Biochemist: How does a small helical binder grip a surface where greasy side chains lie among charges and exposed backbone, so that covering one risks burying another? The target is a DUF985 domain-containing protein from Eggerthia catenaformis.

Target sequence: MNAQYWIDKLDLEPHIEGGYFKQTFVSSEYINLEDGRIREASSNILFLLTASNPSHLHRLKSEETWFYHYGHSLSIHMIYPDGHYECAKIGNGENELLSYTVKRNVIFGSSIDSDCDNDYSIVSCVVSPAFHYEDFEVFTQDELIKQYPHHRNIIKKMAYKKI

Starting minibinder, 63 residues: NREKIRQVRRIIDRISAILDRLDPMANASGGATYDALVEIIRGANNISDPFYVLEFRLKMADN

Computed backbone of the complex, before any changes:
């Protein structure tokens, strides 16, 4: 089963951050957040990423939990507001997690570390509160390198060169 | 597609006119005005997401 099989089977569409997705759930419950936002309590997607089409570095005001389902293992790269870097690996290997929660306001993306451009991973992502683009930022390499110059290598790997 | 763009513009104009009428009532607590504003906010998130995607795709096409 290649990536295109799953894209067709699951009716996935391109995502702005990279990869292919389908929203599978949005909560019918609304919450009032301290900053005045009104949002659904959570939303879920199925997400397919390839080695050549990663989740590029972005930031959300919400927490996001990644659940591994199938395919190659996946590295989640995080740059925290204080500038420190962290990497978590999800997959079905002995030293890999089945799920991982990215904290809100963390710049992050995910990659498949493979020389085969068509290697892929299928995950679910749960966003709490629900995903809306008002809460979303995506960055260029130049923007991030200005802010985090000692993370130049991961930024060049994971961020859009231009937008 | 021009007809669809015109329809979107008419909807935006109508929403703007409604908001102009609601501003003087902003201090009203609870009741029908509050519930209507909450429902409008819930819908606006769903409307704004496609506009964000369109704007992003236009930027990518220009580069």
């Amino acid at each position: 089963m290649n990536a295109q099989y799953w894209i067709d089977k699951l009716d996935l569409e391109p995502h702005i951050e990279g990869g292919y997705f389908k929203q599978t759930f949005v909560s019918s419950e609304y919450i009032n957040l301290e900053d005045g936002r009104i949002r659904e309590a959570s939303s879920n997607i199925l997400f397919l990423l390839t080695a050549s089409n990663p989740s590029h570095l972005h930031r959300l005001k919400s927490e996001e939990t990644w659940f591994y389902h199938y395919g190659h293992s996946l590295s989640i790269h995080m740059i925290y507001p204080d500038g420190h870097y962290e990497c978590a690996k999800i997959g079905n290997g002995e030293n890999e997690l089945l799920s991982y929660t990215v904290k809100r306001n963390v710049i992050f993306g995910s990659s498949i570390d493979s020389d085969c451009d068509n290697d892929y991973s299928i995950v679910s992502c749960v966003v709490s509160p629900a995903f809306h683009y008002e809460d979303f930022e995506v960055f260029t390499q130049d923007e991030l390198i200005k802010q985090y110059p000692h993370h130049r290598n991961i930024i060049k790997k994971m961020a859009y060169k231009k937008i | 597609n021009r007809e669809k763009i015109r329809q979107v513009r008419r909807i935006i104009d109508r929403i703007s006119a409604i908001l102009d009428r609601l501003d003087p009532m902003a201090n009203a607590s609870g009741g029908a005005t509050y519930d209507a504003l909450v429902e409008i906010i819930r819908g606006a998130n769903n409307i704004s997401d496609p506009f964000y995607v369109l704007e992003f795709r236009l930027k990518m096409a220009d580069n």

Structural biologist: It has to match nonpolar and polar groups patch by patch, and the starting design has no reliable docked position. All the structures and outcomes here are computed predictions about the interface, not measurements.

Biochemist: What does F56→R, in the binder's second helix, do?

Structural biologist: F56 has no dependable contacts to begin with. The replacement is predicted to stabilize the complex and is carried forward. R56 lies against target I16 and I163, probably using its aliphatic stem while its charged tip stays solvated.

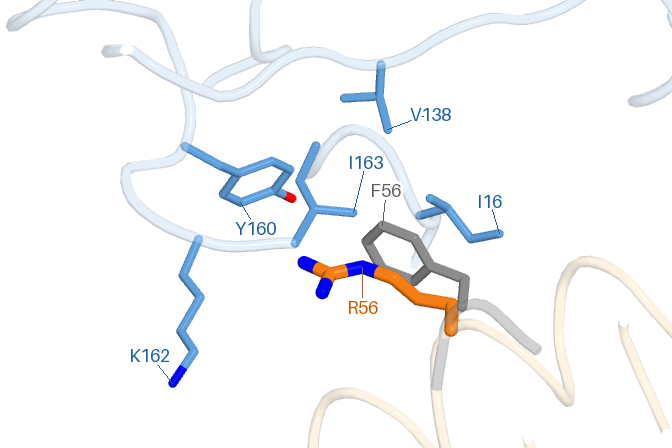
F56→R near target I16, V138, Y160 and I163, with the old side chain gray, the new one orange and target residues blue. Only one of the repeated predictions is pictured each time, with dashes for its possible hydrogen bonds; a bond that most other predictions lack is treated as absent in the text.

Biochemist: And R42→H/N45→D/R56→F?

Structural biologist: In the second helix, R42 touches target Y30 and forms a salt bridge with E40, N45 rests on target H132, and R56 on the isoleucines. Predicted binding is reduced, with no reliable pose. Losing positive charge may contribute, but the replacements can't be separated.

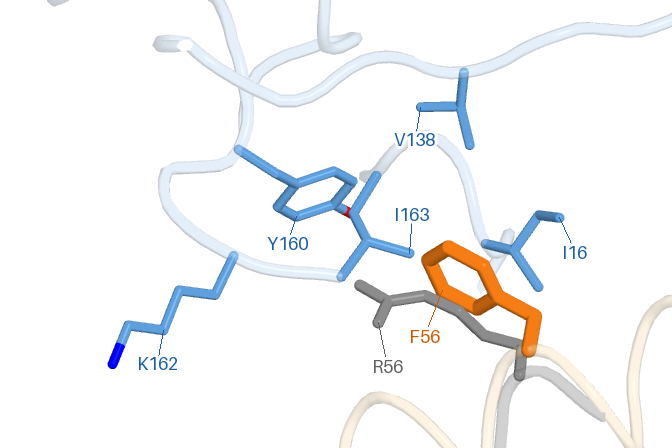
R56→F beside target I16, V138, Y160 and I163.

Biochemist: What about D23→Y/N27→R in the first helix?

Structural biologist: D23 touches target G36, while N27 hydrogen-bonds to target N32 and the G36 backbone and touches I38. Predicted binding improves, making this the best design so far. Y23 spreads over target G36, R37 and I38 and hydrogen-bonds to R39 and E134. R27 lies along target N32, G36 and I38, bonding to the L33 backbone. Both larger side chains seem to combine coverage with polar anchoring, though neither is tested alone.

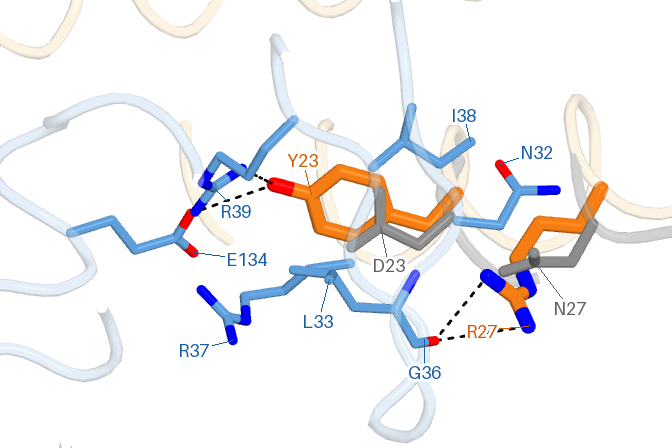
D23→Y/N27→R with target N32, L33, G36 through R39, and E134.

Biochemist: How does L19→E/K59→R fare?

Structural biologist: Binder L19 grazes target E134, and K59 leans on target I163. Predicted binding is essentially unchanged, so neither is kept. R59 preserves its contact, while E19 brings like charge near E134 and binder Y23 loses its bond there, apparently at little net cost.

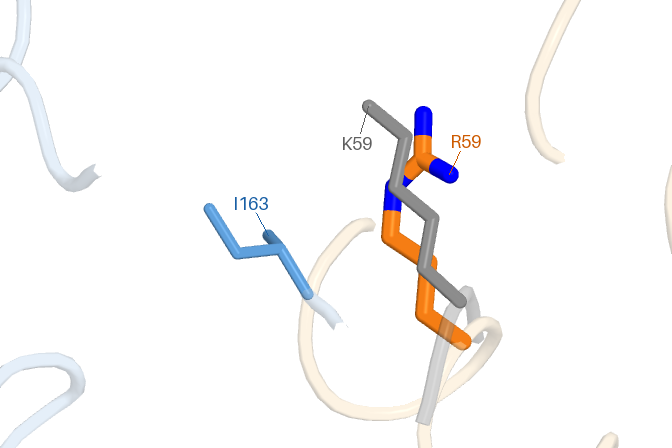
K59→R next to target I163.

Biochemist: Suppose we take Y23→L/V38→R/E39→Q.

Structural biologist: Y23 has the contacts just described, binder V38 sits on target Y30 and I38, and binder E39 brushes Y30. This is predicted to destabilize the complex greatly, leaving no trustworthy pose. Removing the tyrosine and putting charge on a nonpolar patch are both plausible causes.

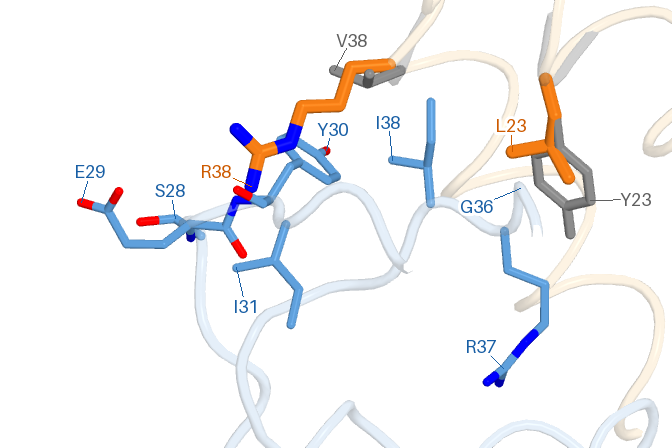
Y23→L and V38→R laid onto the earlier pose, near target Y30, G36, R37 and I38.

Biochemist: What happens with Y34→F alone?

Structural biologist: Y34, in the second helix, hydrogen-bonds to target N32. Predicted binding falls sharply, and the docking becomes uncertain. Only a hydroxyl is removed, so that group seems important in this design, though perhaps not solely through that bond.

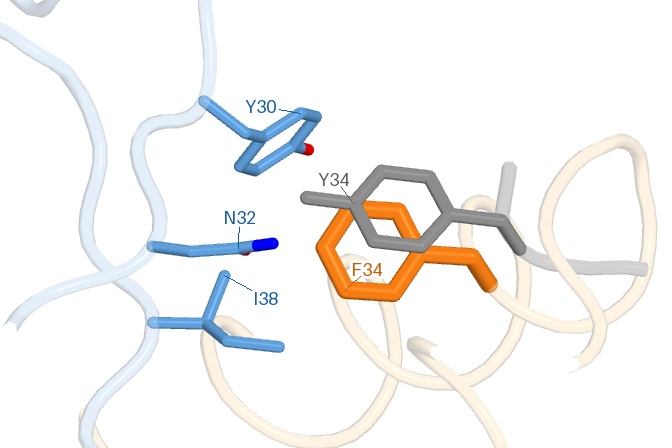
Y34→F laid onto the earlier pose, with target Y30, N32 and I38.

Biochemist: And S16→I/Y34→L/V53→I?

Structural biologist: Binder S16 is just within reach of target E134, Y34 bonds to N32, and V53 nestles against target I16 and Y133. Predicted binding is much reduced, with no settled pose. Losing the Y34 hydroxyl could suffice, so this says little about the other replacements.

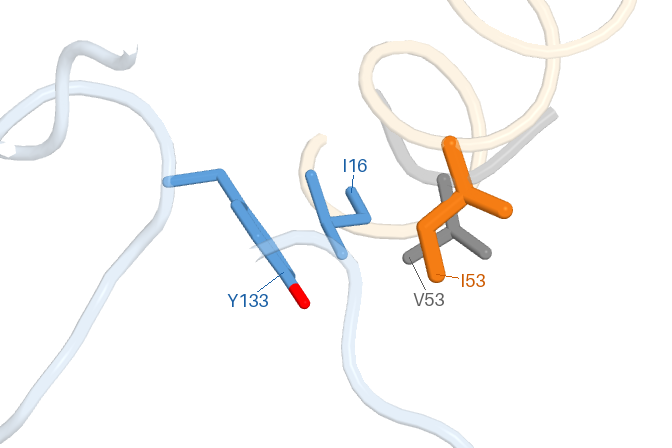
V53→I beside target I16 and Y133.

Biochemist: What does N45→D do by itself?

Structural biologist: N45 rests against target H132. The acid is predicted to destabilize the complex. D45 keeps that contact and gains a salt bridge with target R39, but sits near E134, and binder V38 loses touch with target I38. Repulsion and the lost packing may outweigh the salt bridge.

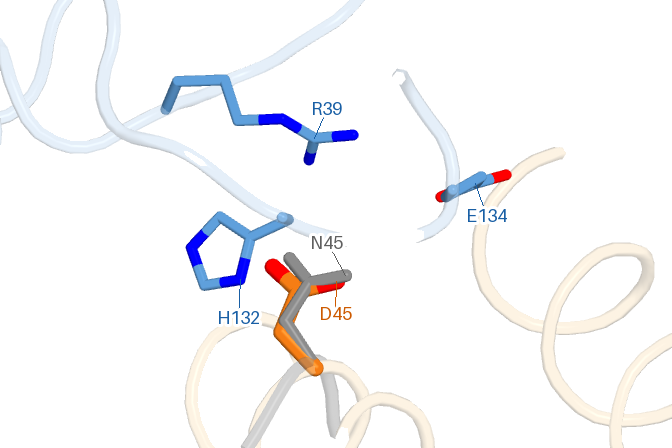
N45→D among target R39, H132 and E134.

Biochemist: How about N45→V/Y52→H/V53→L?

Structural biologist: These second-helix residues touch target H132, Y133, and both I16 and Y133, respectively. Predicted binding is reduced. Those contacts persist, and H52 also reaches target E134. Elsewhere, binder Y23 loses its bond to E134 and K59 leaves target I163, although binder D20 escapes its like-charge contact with E134. That suggests a shifted fit, with no single cause evident.

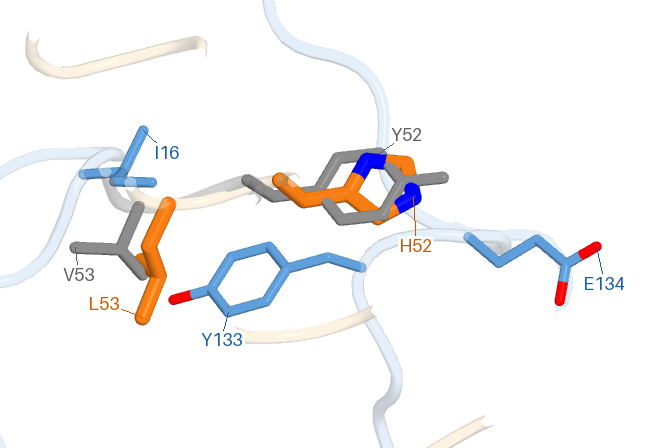
Y52→H and V53→L with target I16, Y133 and E134.

Biochemist: What comes of Y23→W/D49→N/V53→W?

Structural biologist: Y23 covers target G36 through I38, and V53 meets I16 and Y133. Binder D49 lies against target H132 and Y133, hydrogen-bonding to the histidine and the tyrosine's backbone. The variant is predicted to destabilize the complex severely, and no credible pose remains. The tryptophans may be too bulky, or the altered hydrogen bonding may be responsible.

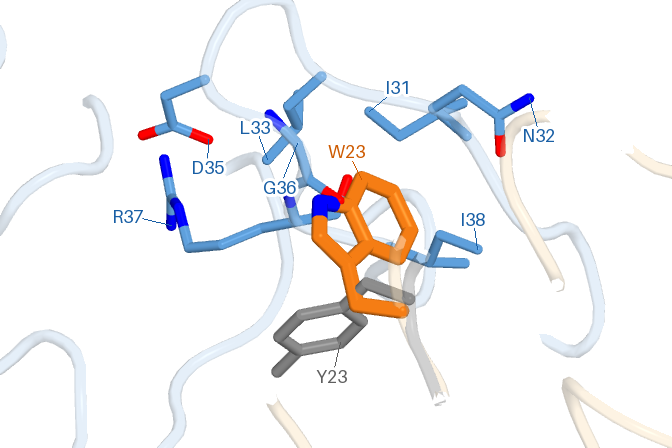
Y23→W laid onto the earlier pose, near target N32, L33, G36, R37 and I38.

Biochemist: And K4→L/V38→I/R56→F?

Structural biologist: Binder K4 has no consistent target contact, V38 touches target Y30 and I38, and R56 now meets target I16, Y160 and I163. Predicted binding is greatly improved, and this becomes the best design so far. L4 still makes no steady contact, and binder I38 keeps valine's partners. F56 adds target V138, and binder M60 gains I163. Fuller nonpolar packing is a likely reason, but no replacement can take sole credit.

F56 also occurs in designs without a reliable pose, so its value seems to depend on context, perhaps on Y23 and R27. The bond from binder Y34 to target N32 disappears here, so it isn't always required.

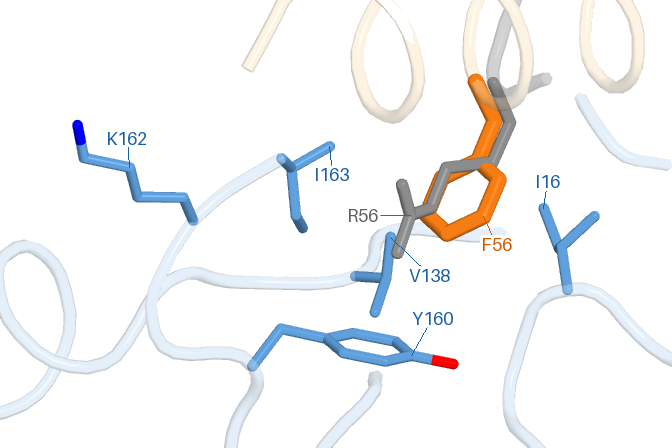
R56→F among target I16, V138, Y160, K162 and I163.

Biochemist: What about A32→E/N45→Q?

Structural biologist: Binder A32 has no regular partner on the target, and N45 touches H132. Predicted binding is about the same, and the variant isn't adopted. E32 finds no steady partner either. Q45 retains H132 and bonds to the target I38 backbone, while binder N63 bonds to the target I163 backbone. Added hydrogen bonds may merely replace bonds to water.

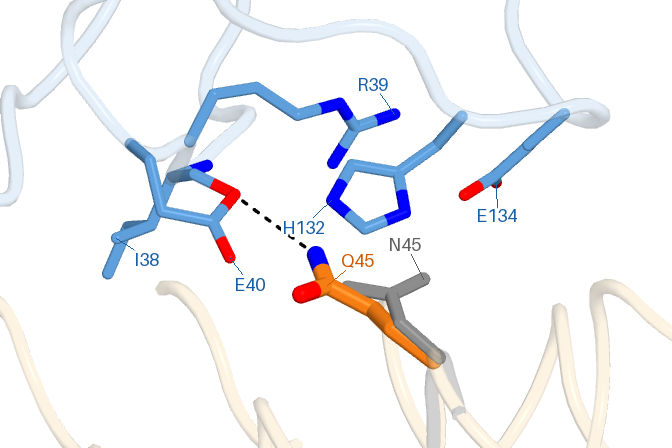
N45→Q with target I38, R39, H132 and E134.

Biochemist: How does R27→K/Y52→A turn out?

Structural biologist: R27 spans target N32, G36 and I38 and bonds to the L33 backbone, while Y52 covers target Y133 and E134. The pair is predicted to destabilize the complex. K27 loses G36 and the backbone bond, A52 touches only Y133, and binder M60 loses target I163. Lysine lacks arginine's broad hydrogen-bonding tip and alanine covers little, so either could contribute.

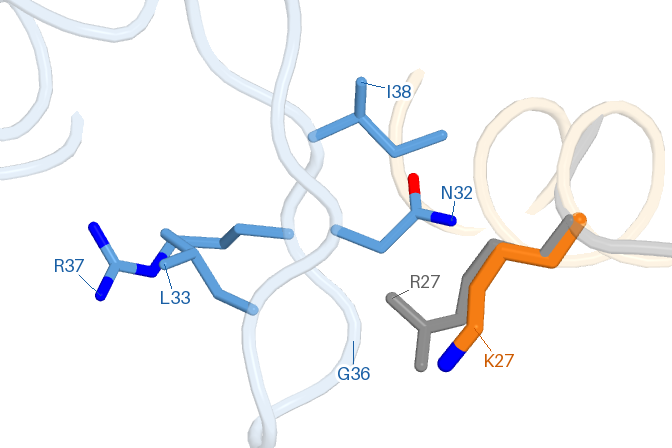
R27→K near target N32, L33, G36 and I38.

Biochemist: What does V53→P do?

Structural biologist: V53 sits in the second helix against target I16 and Y133. Predicted binding is effectively unchanged, and valine stays. P53 keeps both contacts, suggesting that a compact nonpolar side chain suffices. Proline usually strains a helix, and the contacts don't explain why it is tolerated.

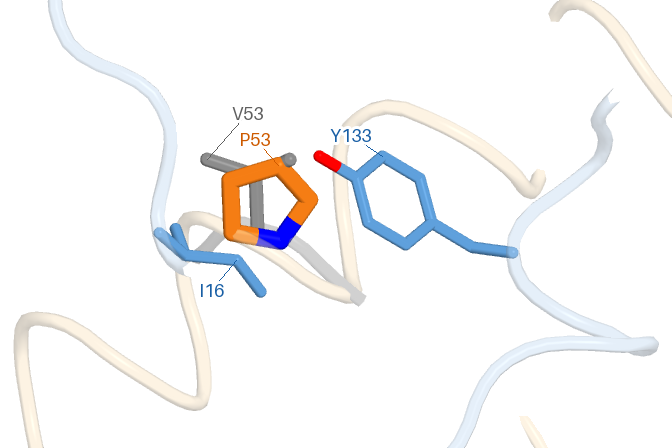
V53→P against target I16 and Y133.

Biochemist: And R27→Q/I38→W/D49→T?

Structural biologist: R27 holds the target stretch around L33, binder I38 meets target Y30 and I38, and D49 bonds to target H132 and Y133. Predicted binding is greatly reduced. Q27 bonds to the target G36 backbone and touches I38, but loses N32 and L33. W38 extends to target R39 and E40, while T49 merely touches Y133. Lost polar anchors or tryptophan's bulk could be responsible.

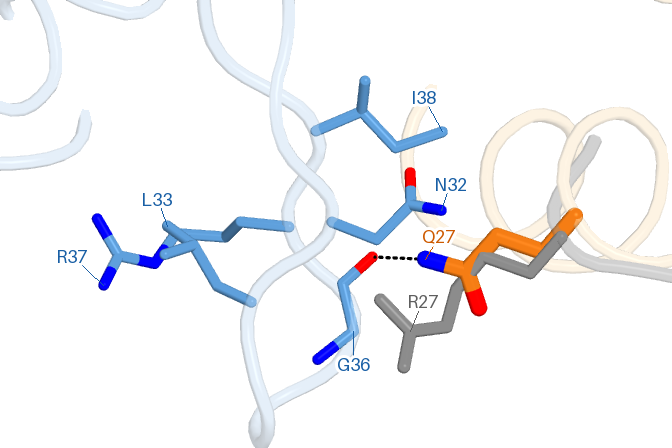
R27→Q with target N32, L33, G36 and I38.

Biochemist: What about N45→Q on its own?

Structural biologist: N45 still rests on target H132. Predicted binding hardly moves, so asparagine stays. Q45 keeps H132 and again bonds to the target I38 backbone, while binder S16 loses a hydrogen bond to target E134, possibly an even trade.

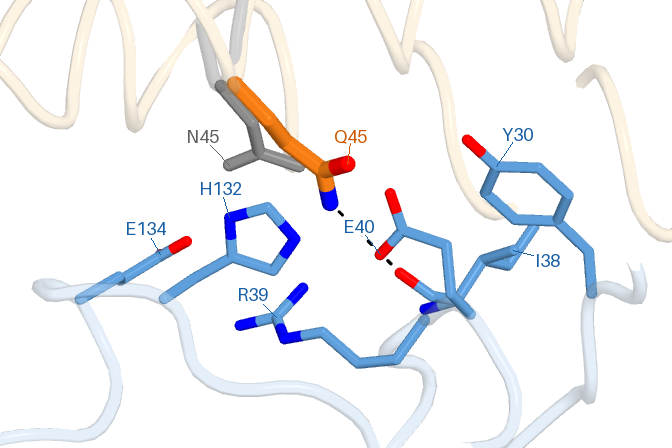
N45→Q near target I38, R39, H132 and E134.

Biochemist: Which design is best overall?

Structural biologist: The one carrying K4→L/D23→Y/N27→R/V38→I, with position 56 back at phenylalanine. Its predicted binding is far better than the start's, and its interface is modelled with confidence.

Final sequence: NRELIRQVRRIIDRISAILDRLYPMARASGGATYDALIEIIRGANNISDPFYVLEFRLKMADN

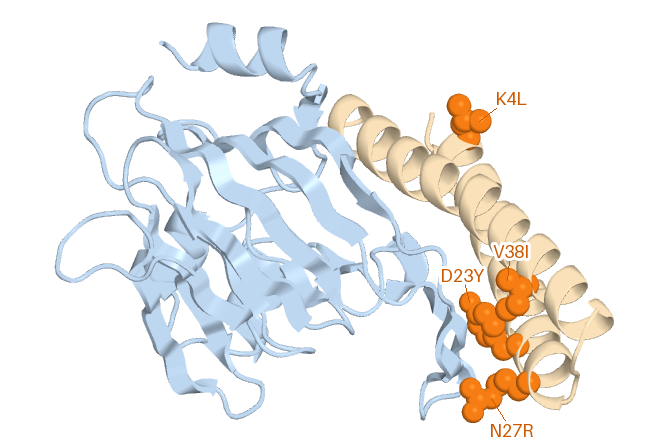
The final complex, with the target pale blue, the binder pale orange and side chains that differ from the start as orange spheres.

Biochemist: So what does this target want from a binder?

Structural biologist: The predictions favor a first helix with tyrosine at 23 and arginine at 27, covering target G36 through I38 and hydrogen-bonding alongside. On the second helix, they favor a branched nonpolar residue at 38 against target Y30 and I38, and a neutral amide at 45. Aspartate at 49 and tyrosine at 52 engage the target's H132 to E134 stretch, with a compact side chain at 53. Once the rest is anchored, phenylalanine at 56 suits target I16, V138, Y160 and I163, supported by binder K59 and M60.

They argue against an acid at 45, near target E134, and against removing the binder's Y34 hydroxyl. More tentatively, since these come only in combinations, they disfavor tryptophan at 23, 38 or 53, charge at 38, and giving up Y23, R27 or D49.